Side-chain changes in a nanobody directed at a death-on-curing family toxin

The surface covered by the binder is a largely nonpolar patch of helices, interrupted by an acidic side chain and bordered by loops and the C-terminal tail. It belongs to a death-on-curing family toxin from a type II toxin-antitoxin system of Cryobacterium, and the binder is a 112-residue nanobody. All structures and changes in binding described here come from prediction, not measurement.

The target sequence is: MTAFLLPEQVLAIHDLQSSQPLRSEGALKGAVTRPQSAWSDQLLYPTTVAQAAVLLTSICQAQAFLDGNKRTAWVACDVFLTLNGLHLTQVSDDDVVALMHGISRGTRDVASVTEWISTHTTTNRSEP

The starting nanobody sequence is: EVQLVESGGGLVQAGGSLRLSCVASGIKFGNQKVAWYRQPPGNERDWVATIYFFVGLAADSVKGRFTVSRDNAKNTLYLQMNSLEPEDTATYYCWDNKNKIWGQGTLVTVSS

A model of the two together, with the target as the first chain:
Amino acid sequence: MTAFLLPEQVLAIHDLQSSQPLRSEGALKGAVTRPQSAWSDQLLYPTTVAQAAVLLTSICQAQAFLDGNKRTAWVACDVFLTLNGLHLTQVSDDDVVALMHGISRGTRDVASVTEWISTHTTTNRSEP
Amino acid sequence: EVQLVESGGGLVQAGGSLRLSCVASGIKFGNQKVAWYRQPPGNERDWVATIYFFVGLAADSVKGRFTVSRDNAKNTLYLQMNSLEPEDTATYYCWDNKNKIWGQGTLVTVSS
Repeated sequence: MTAFLLPEQVLAIHDLQSSQPLRSEGALKGAVTRPQSAWSDQLLYPTTVAQAAVLLTSICQAQAFLDGNKRTAWVACDVFLTLNGLHLTQVSDDDVVALMHGISRGTRDVASVTEWISTHTTTNRSEP
Repeated sequence: EVQLVESGGGLVQAGGSLRLSCVASGIKFGNQKVAWYRQPPGNERDWVATIYFFVGLAADSVKGRFTVSRDNAKNTLYLQMNSLEPEDTATYYCWDNKNKIWGQGTLVTVSS
């Protein structure tokens, strides 16, 4: 069973990295709960990686915070993957900047982000 | 200079408890991903537990018996080990993921 983040957990992630306020509670709640979206009792995003991609994209684009939306989205995604036994690997700072820029500009859709995450994660915890 | 120093290892009877500490200098743990690994005699190093922000995870083999925690005021990572078994005998290492640094290790020996 996938463990999902709560809006208050994502708010806590943001507040540890920024003093700027939450601008919209509704936007935050909507973004954080979107990975759990379902149609006819079937999850729209059935894999953990797809759910991580939706979380990343939704927080980044919702702009629920006055500042720090991209960084909060990235850290929330990393925490979500970690909580669910997946580990980001071989990710440079330039890779992250390019990814988040594409998400922010709307040139990367959820499918593209899902593939990116899939190629940069591993389940192998024996290797630090 | 960044250093991680583990302590709290020793000899303990099966069923007993130990608390390991890892003190960092030259860095602050903060919310960073930090972990415990162990190396049983003659074997490879295995993951034990990780803490990252509010998330604490432990390997299935120690789940329910070992708890990872962090005290940021003391810049210290802890591993509380309960219901110890002879199979838990190993050198325990602290790992800081951001800086890719190991501690020197602390030996835990569990006798029957």

Numbering is sequential along each chain and follows no antibody scheme. At the start, the binder's CDR2 covers the helices: Y52 hydrogen-bonds to target D78 and lies against D78 and V79, F53 meets target L16 and V75, F54 meets target Q9 and I13, and L57 rests on target T82 and L83. The binder's K33, in CDR1, forms a salt bridge with target D78, while its Y37, W47, W95 and W102 reach the target's tail at R125 and P128. This design is the initial running best, and all changes are made in the binder.

Relative to the running best, a design with F to L at position 54 probably binds far worse. It has no reliable modelled pose. Leucine remains hydrophobic but lacks the broad, flat ring, which may be needed to cover target Q9 and I13.

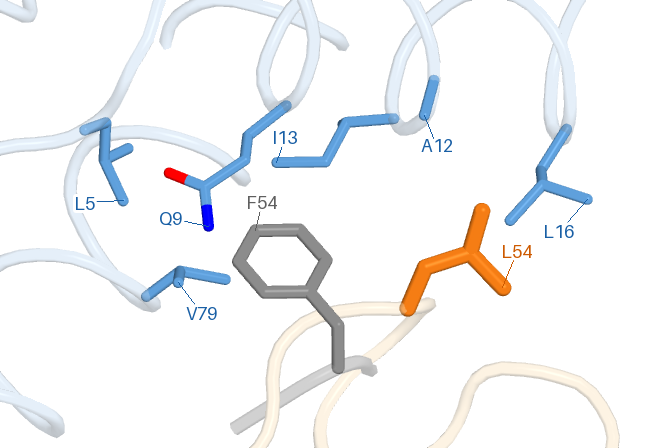
F to L at position 54 near target Q9 and I13, with the old side chain in gray, the new one in orange and target residues in blue. Throughout, dashed lines are the polar contacts of just the one model drawn; the discussion ignores those that don't recur across predictions.

Changing F to M at position 53 greatly weakens predicted binding. The ring lay against target L16 and V75, and the new complex is too uncertain to show what replaces those contacts. A flexible, unbranched methionine may fill this space less firmly.

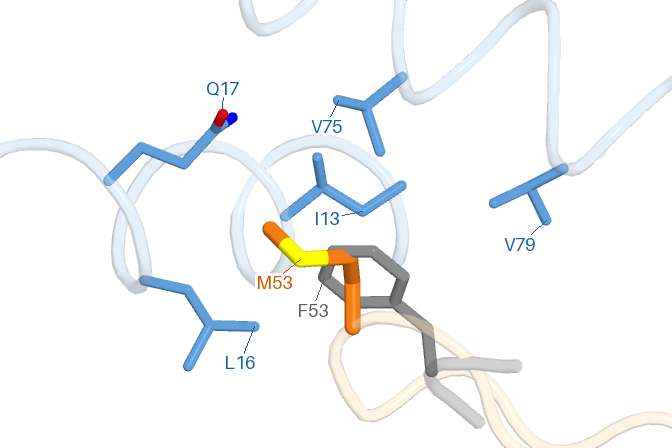
F to M at position 53, near target L16 and V75.

Probably, combining F to L at position 54, V to P at 55 and L to R at 57 leaves the binder holding the target much less tightly. No dependable pose emerges. Proline constrains the loop near target V79 and arginine brings charge toward target L83, but the leucine change was already very costly alone, so neither can be judged.

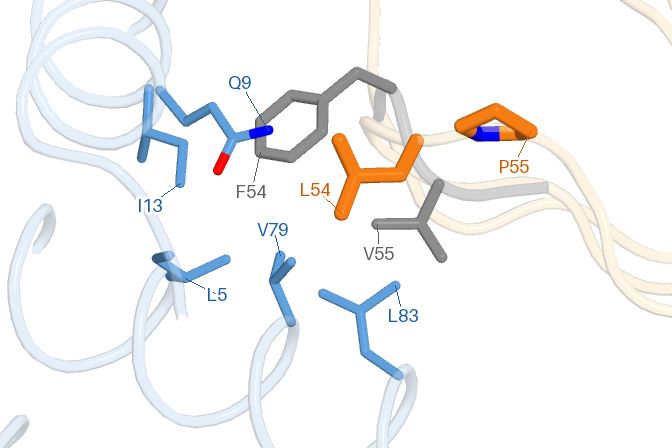
F to L at position 54 and V to P at 55, with target Q9, I13, V79 and L83.

The substitutions N to F at position 31, Y to L at 52 and F to I at 53 sharply reduce expected affinity. Leucine cannot supply the tyrosine's hydrogen bond to target D78, and phenylalanine adds bulk where asparagine only grazed target L16. Without a trustworthy pose, the loss cannot be assigned to any one change.

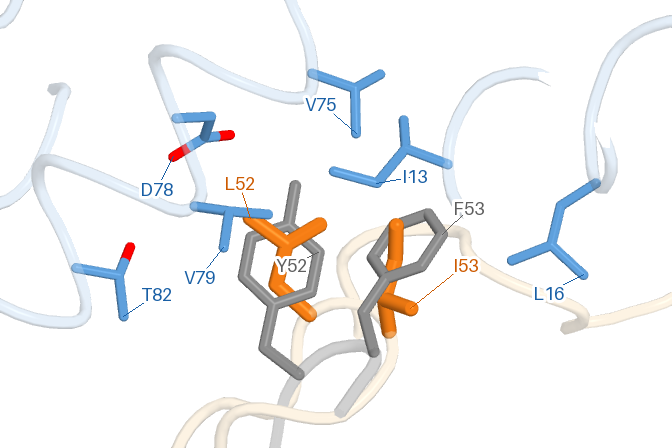
F to I at position 53 and Y to L at 52, with target L16, V75, D78 and V79.

Compared with the running best, Y to W at position 52, F to M at 54 and L to Y at 57 probably give far poorer binding. The placement of the binder becomes uncertain. Larger rings may crowd the target helix bearing D78, T82 and L83, while the ring over target Q9 and I13 is lost.

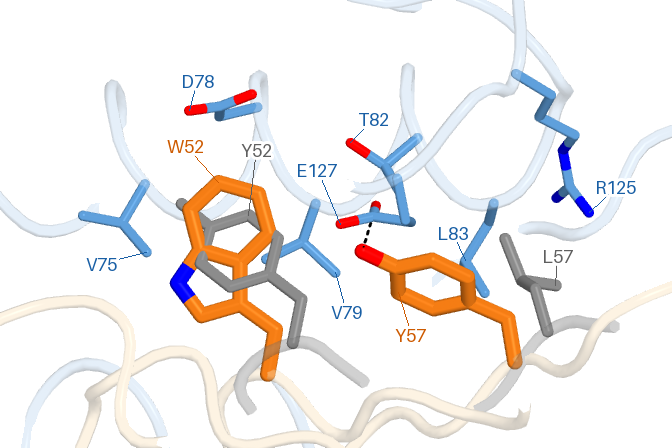
Y to W at position 52 and L to Y at 57, with target D78, V79, T82 and L83.

Together, K to T at position 33, Y to R at 52 and L to I at 57 weaken modelled binding. Threonine gives up the salt bridge with target D78. Arginine could in principle replace it, but there is no credible pose to show that it does.

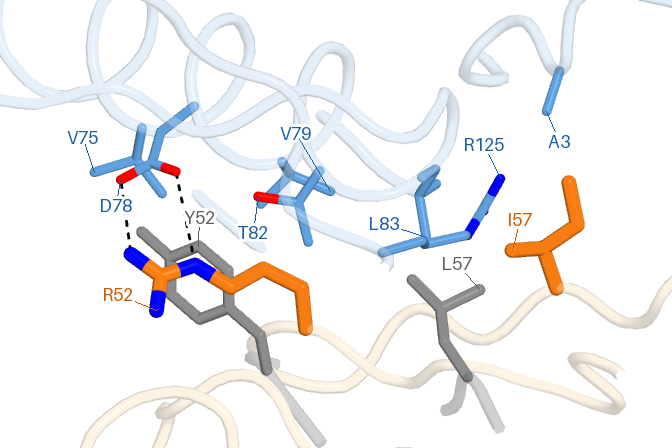
Y to R at position 52 and L to I at 57, with target D78, T82 and L83.

With Y to N at position 52, F to T at 54 and W to M at 95 in CDR3, the binder probably holds the target about as tightly. The pose shifts, and N52 hydrogen-bonds to target T82 and to both the backbone and side chain of target D78. However, T54 makes no lasting contact, and M95 leaves target P128 and merely brushes Q90. The new polar bonds may offset the lost aromatic packing. The running best remains the starting design.

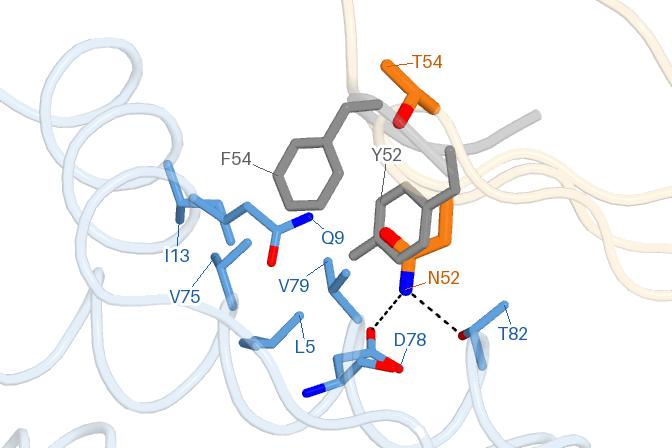
Y to N at position 52 and F to T at 54, with target Q9, I13, D78 and T82.

The substitution of F to I at position 53, made alone, enhances predicted affinity. Isoleucine keeps the contact with target L16 and exchanges V75 for V79, and the binder's N31 now settles against L16 as well. Given the result with methionine, a compact, branched shape seems to matter beyond hydrophobicity. This design becomes the running best.

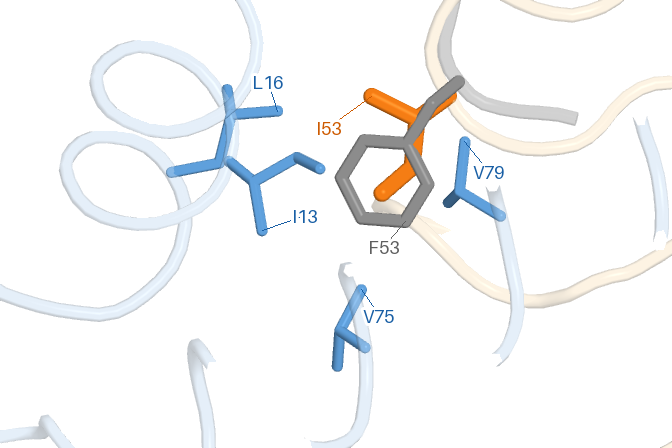
F to I at position 53, with target L16, V75 and V79.

Against this running best, G to K at position 30, Y to N at 52 and G to T at 56 probably make binding far better. N52 again bonds to target T82 and to the backbone and side chain of D78, whereas tyrosine bonded only to D78. K30 has no steady contact, and T56 only skims target T82. The binder shifts: its Y37 and W47 release the tail, W47 meets target H87, and K33 and V55 pack against target D78 and T82, respectively. The shorter asparagine plausibly permits a closer fit to the helix, although its effect is not isolated. All three changes are carried forward.

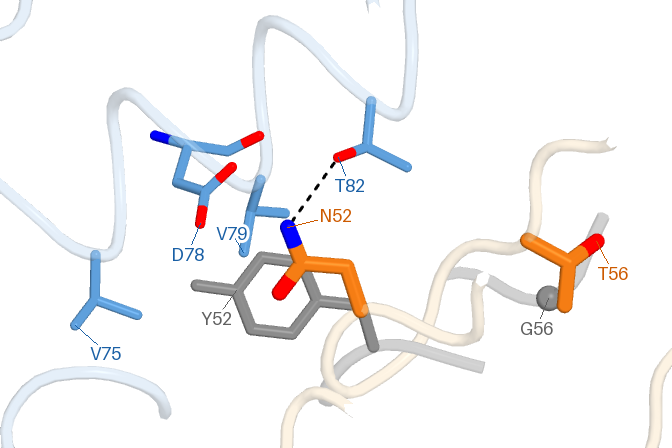
Y to N at position 52 and G to T at 56, with target D78, V79 and T82.

Introducing N to H at position 52, F to H at 54 and L to Y at 57 severely weakens predicted binding. No pose is well supported. Histidine may fail to reproduce the asparagine's hydrogen bonds, and it puts a polar ring where F54 covered target Q9, I13 and V79. Tyrosine also adds bulk beside the target loop from G85 to H87.

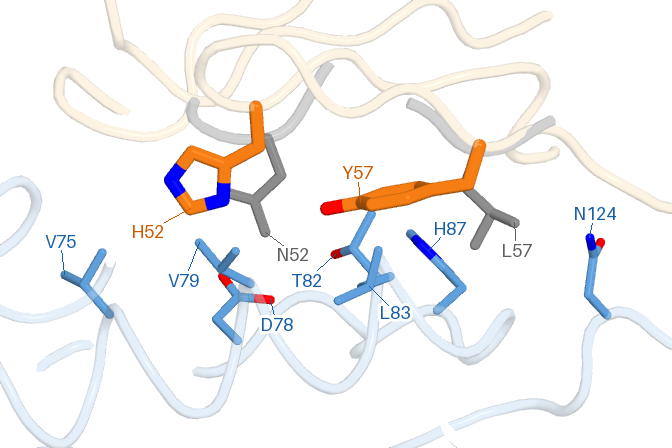
L to Y at position 57 and N to H at 52, laid onto the earlier design's pose, with target D78, T82 and H87.

Changing F to I at position 54 probably leaves the binder less tightly bound. Isoleucine touches the same target residues, Q9, I13 and V79, yet the pose moves back toward the tail, and the binder's N31 and W47 lose target L16 and H87, respectively. The aromatic ring may therefore help to set the orientation of the whole nanobody.

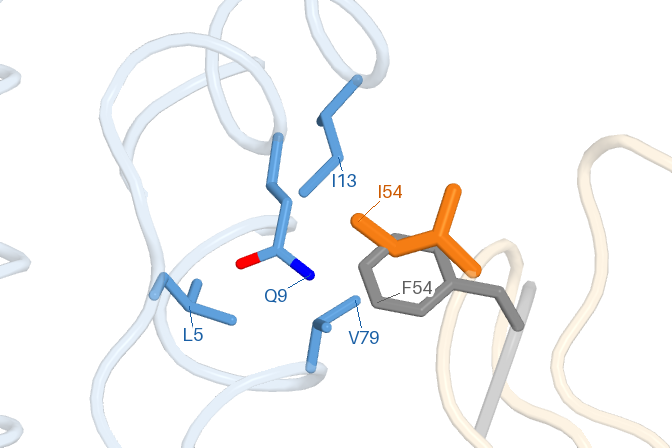
F to I at position 54, with target Q9, I13 and V79.

The substitutions L to W at position 57, A to L at 58 and K to H at 100 greatly reduce computed affinity. The complex is too poorly defined to read contacts from. Tryptophan may be too large where L57 met target T82 and G85 to H87, and histidine, mostly uncharged, is unlikely to keep the salt bridge from the binder's K100 to target D93.

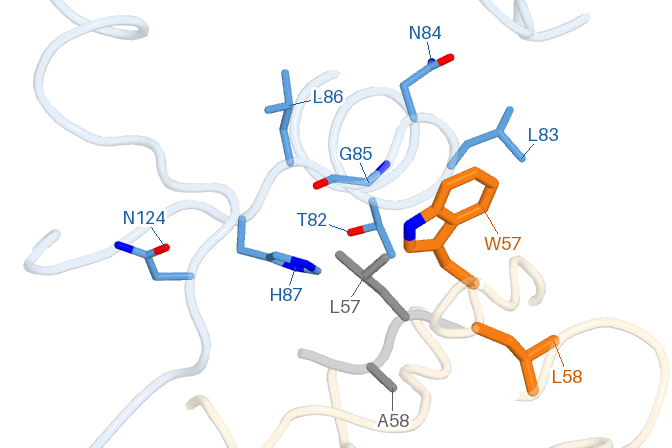
L to W at position 57 and A to L at 58, with target T82, G85, L86 and H87.

Relative to the running best, a design with N to D at position 31, N to V at 52 and F to V at 54 probably binds much worse. It cannot be placed reliably. The valines remove the side-chain hydrogen bonds to target D78 and T82 and shrink the cover over target I13, while aspartate puts a charge beside nonpolar target L16. Any of these could contribute.

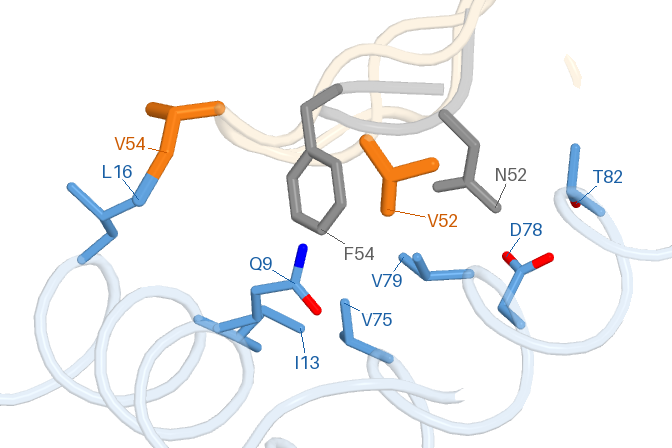
N to V at position 52 and F to V at 54, with target I13, D78, V79 and T82.

Changing K to S at position 28, F to L at 29 and N to Y at 52 weakens expected binding. The first two positions have no sustained target contact before or after. The restored tyrosine bonds to target D78 but loses the bonds to its backbone and to T82, and the binder returns to the tail, with W47 leaving target H87. This reversal supports the inference that position 52 influences the pose.

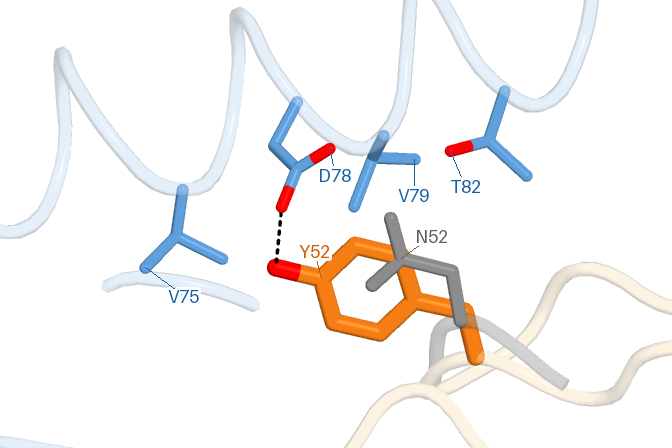
N to Y at position 52, with target D78, V79 and T82.

Probably, F to L at position 29, V to L at 34 and L to G at 57 leave the binder holding the target more tightly. Neither CDR1 position makes steady target contact, and glycine gives up the leucine's packing on target T82 and G85 to H87. In exchange, the binder's framework residues Y37 and W47 hydrogen-bond to target H87, and W47 lies against target G85, although N52 loses its bond to the D78 side chain. Removing the leucine may let the framework approach the loop, but the CDR1 changes could also contribute. All three are kept in the new running best.

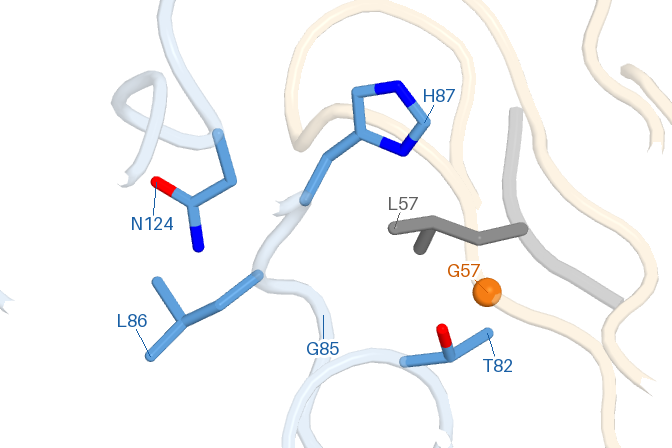
L to G at position 57, with target T82, G85, L86 and H87.

The substitutions K to R at position 33, I to V at 53 and T to V at 56 reduce predicted affinity. R33 keeps the salt bridge with target D78 and adds a hydrogen bond to the backbone of target L88, and N52 regains its bond to the D78 side chain. However, the shorter V53 loses target L16, the binder's W47 and T50 lose packing on target G85 and H87, and V56 remains peripheral. The lost packing appears to outweigh the added bonds, and the changes are not kept.

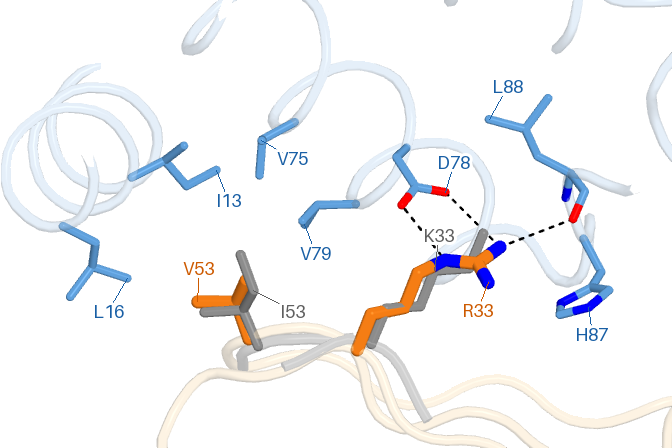
K to R at position 33 and I to V at 53, with target L16, D78, V79 and L88.

The best design overall carries L29, K30, L34, N52, I53, T56 and G57. It is predicted to bind far better than the starting nanobody, and its interface is modelled with confidence.

Its sequence is: EVQLVESGGGLVQAGGSLRLSCVASGIKLKNQKLAWYRQPPGNERDWVATINIFVTGAADSVKGRFTVSRDNAKNTLYLQMNSLEPEDTATYYCWDNKNKIWGQGTLVTVSS

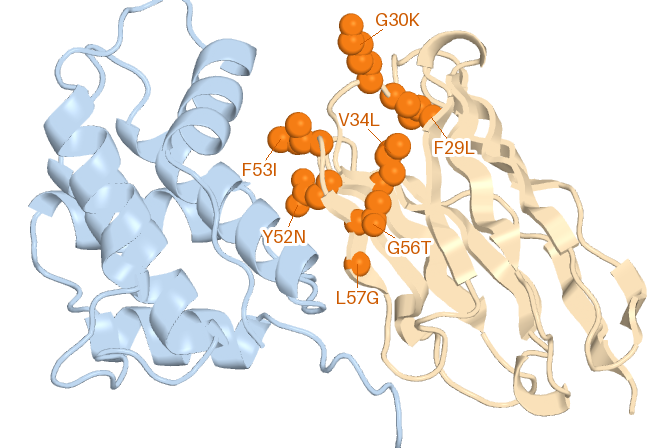
The whole final complex, with the target in pale blue, the binder in pale orange and side chains that differ from the start as orange spheres.

The predictions favor a binder whose CDR2 fits closely against the helices. Position 52 is best served by a short polar side chain, asparagine, bonding to target T82 and the D78 backbone, while K33 pairs with the D78 charge. Target L16 and V79 favor isoleucine at binder position 53, target Q9, I13 and V79 favor phenylalanine at 54, and the binder's V55 covers target V79, T82 and L83. Beside the helices, the binder's Y37, W47 and T50 pack against and hydrogen-bond to target H87, an arrangement seen with glycine at 57, and its A59 and D60 rest on target N124.

The predictions disfavor methionine at position 53 and leucine or isoleucine at 54. Less certainly, because these changes came in combinations, they argue against large side chains at 52 and 57 and against shortening I53. Contacts with the target's tail at R125 and P128 appear dispensable, since the better-scoring arrangement relies on the helices and the H87 loop.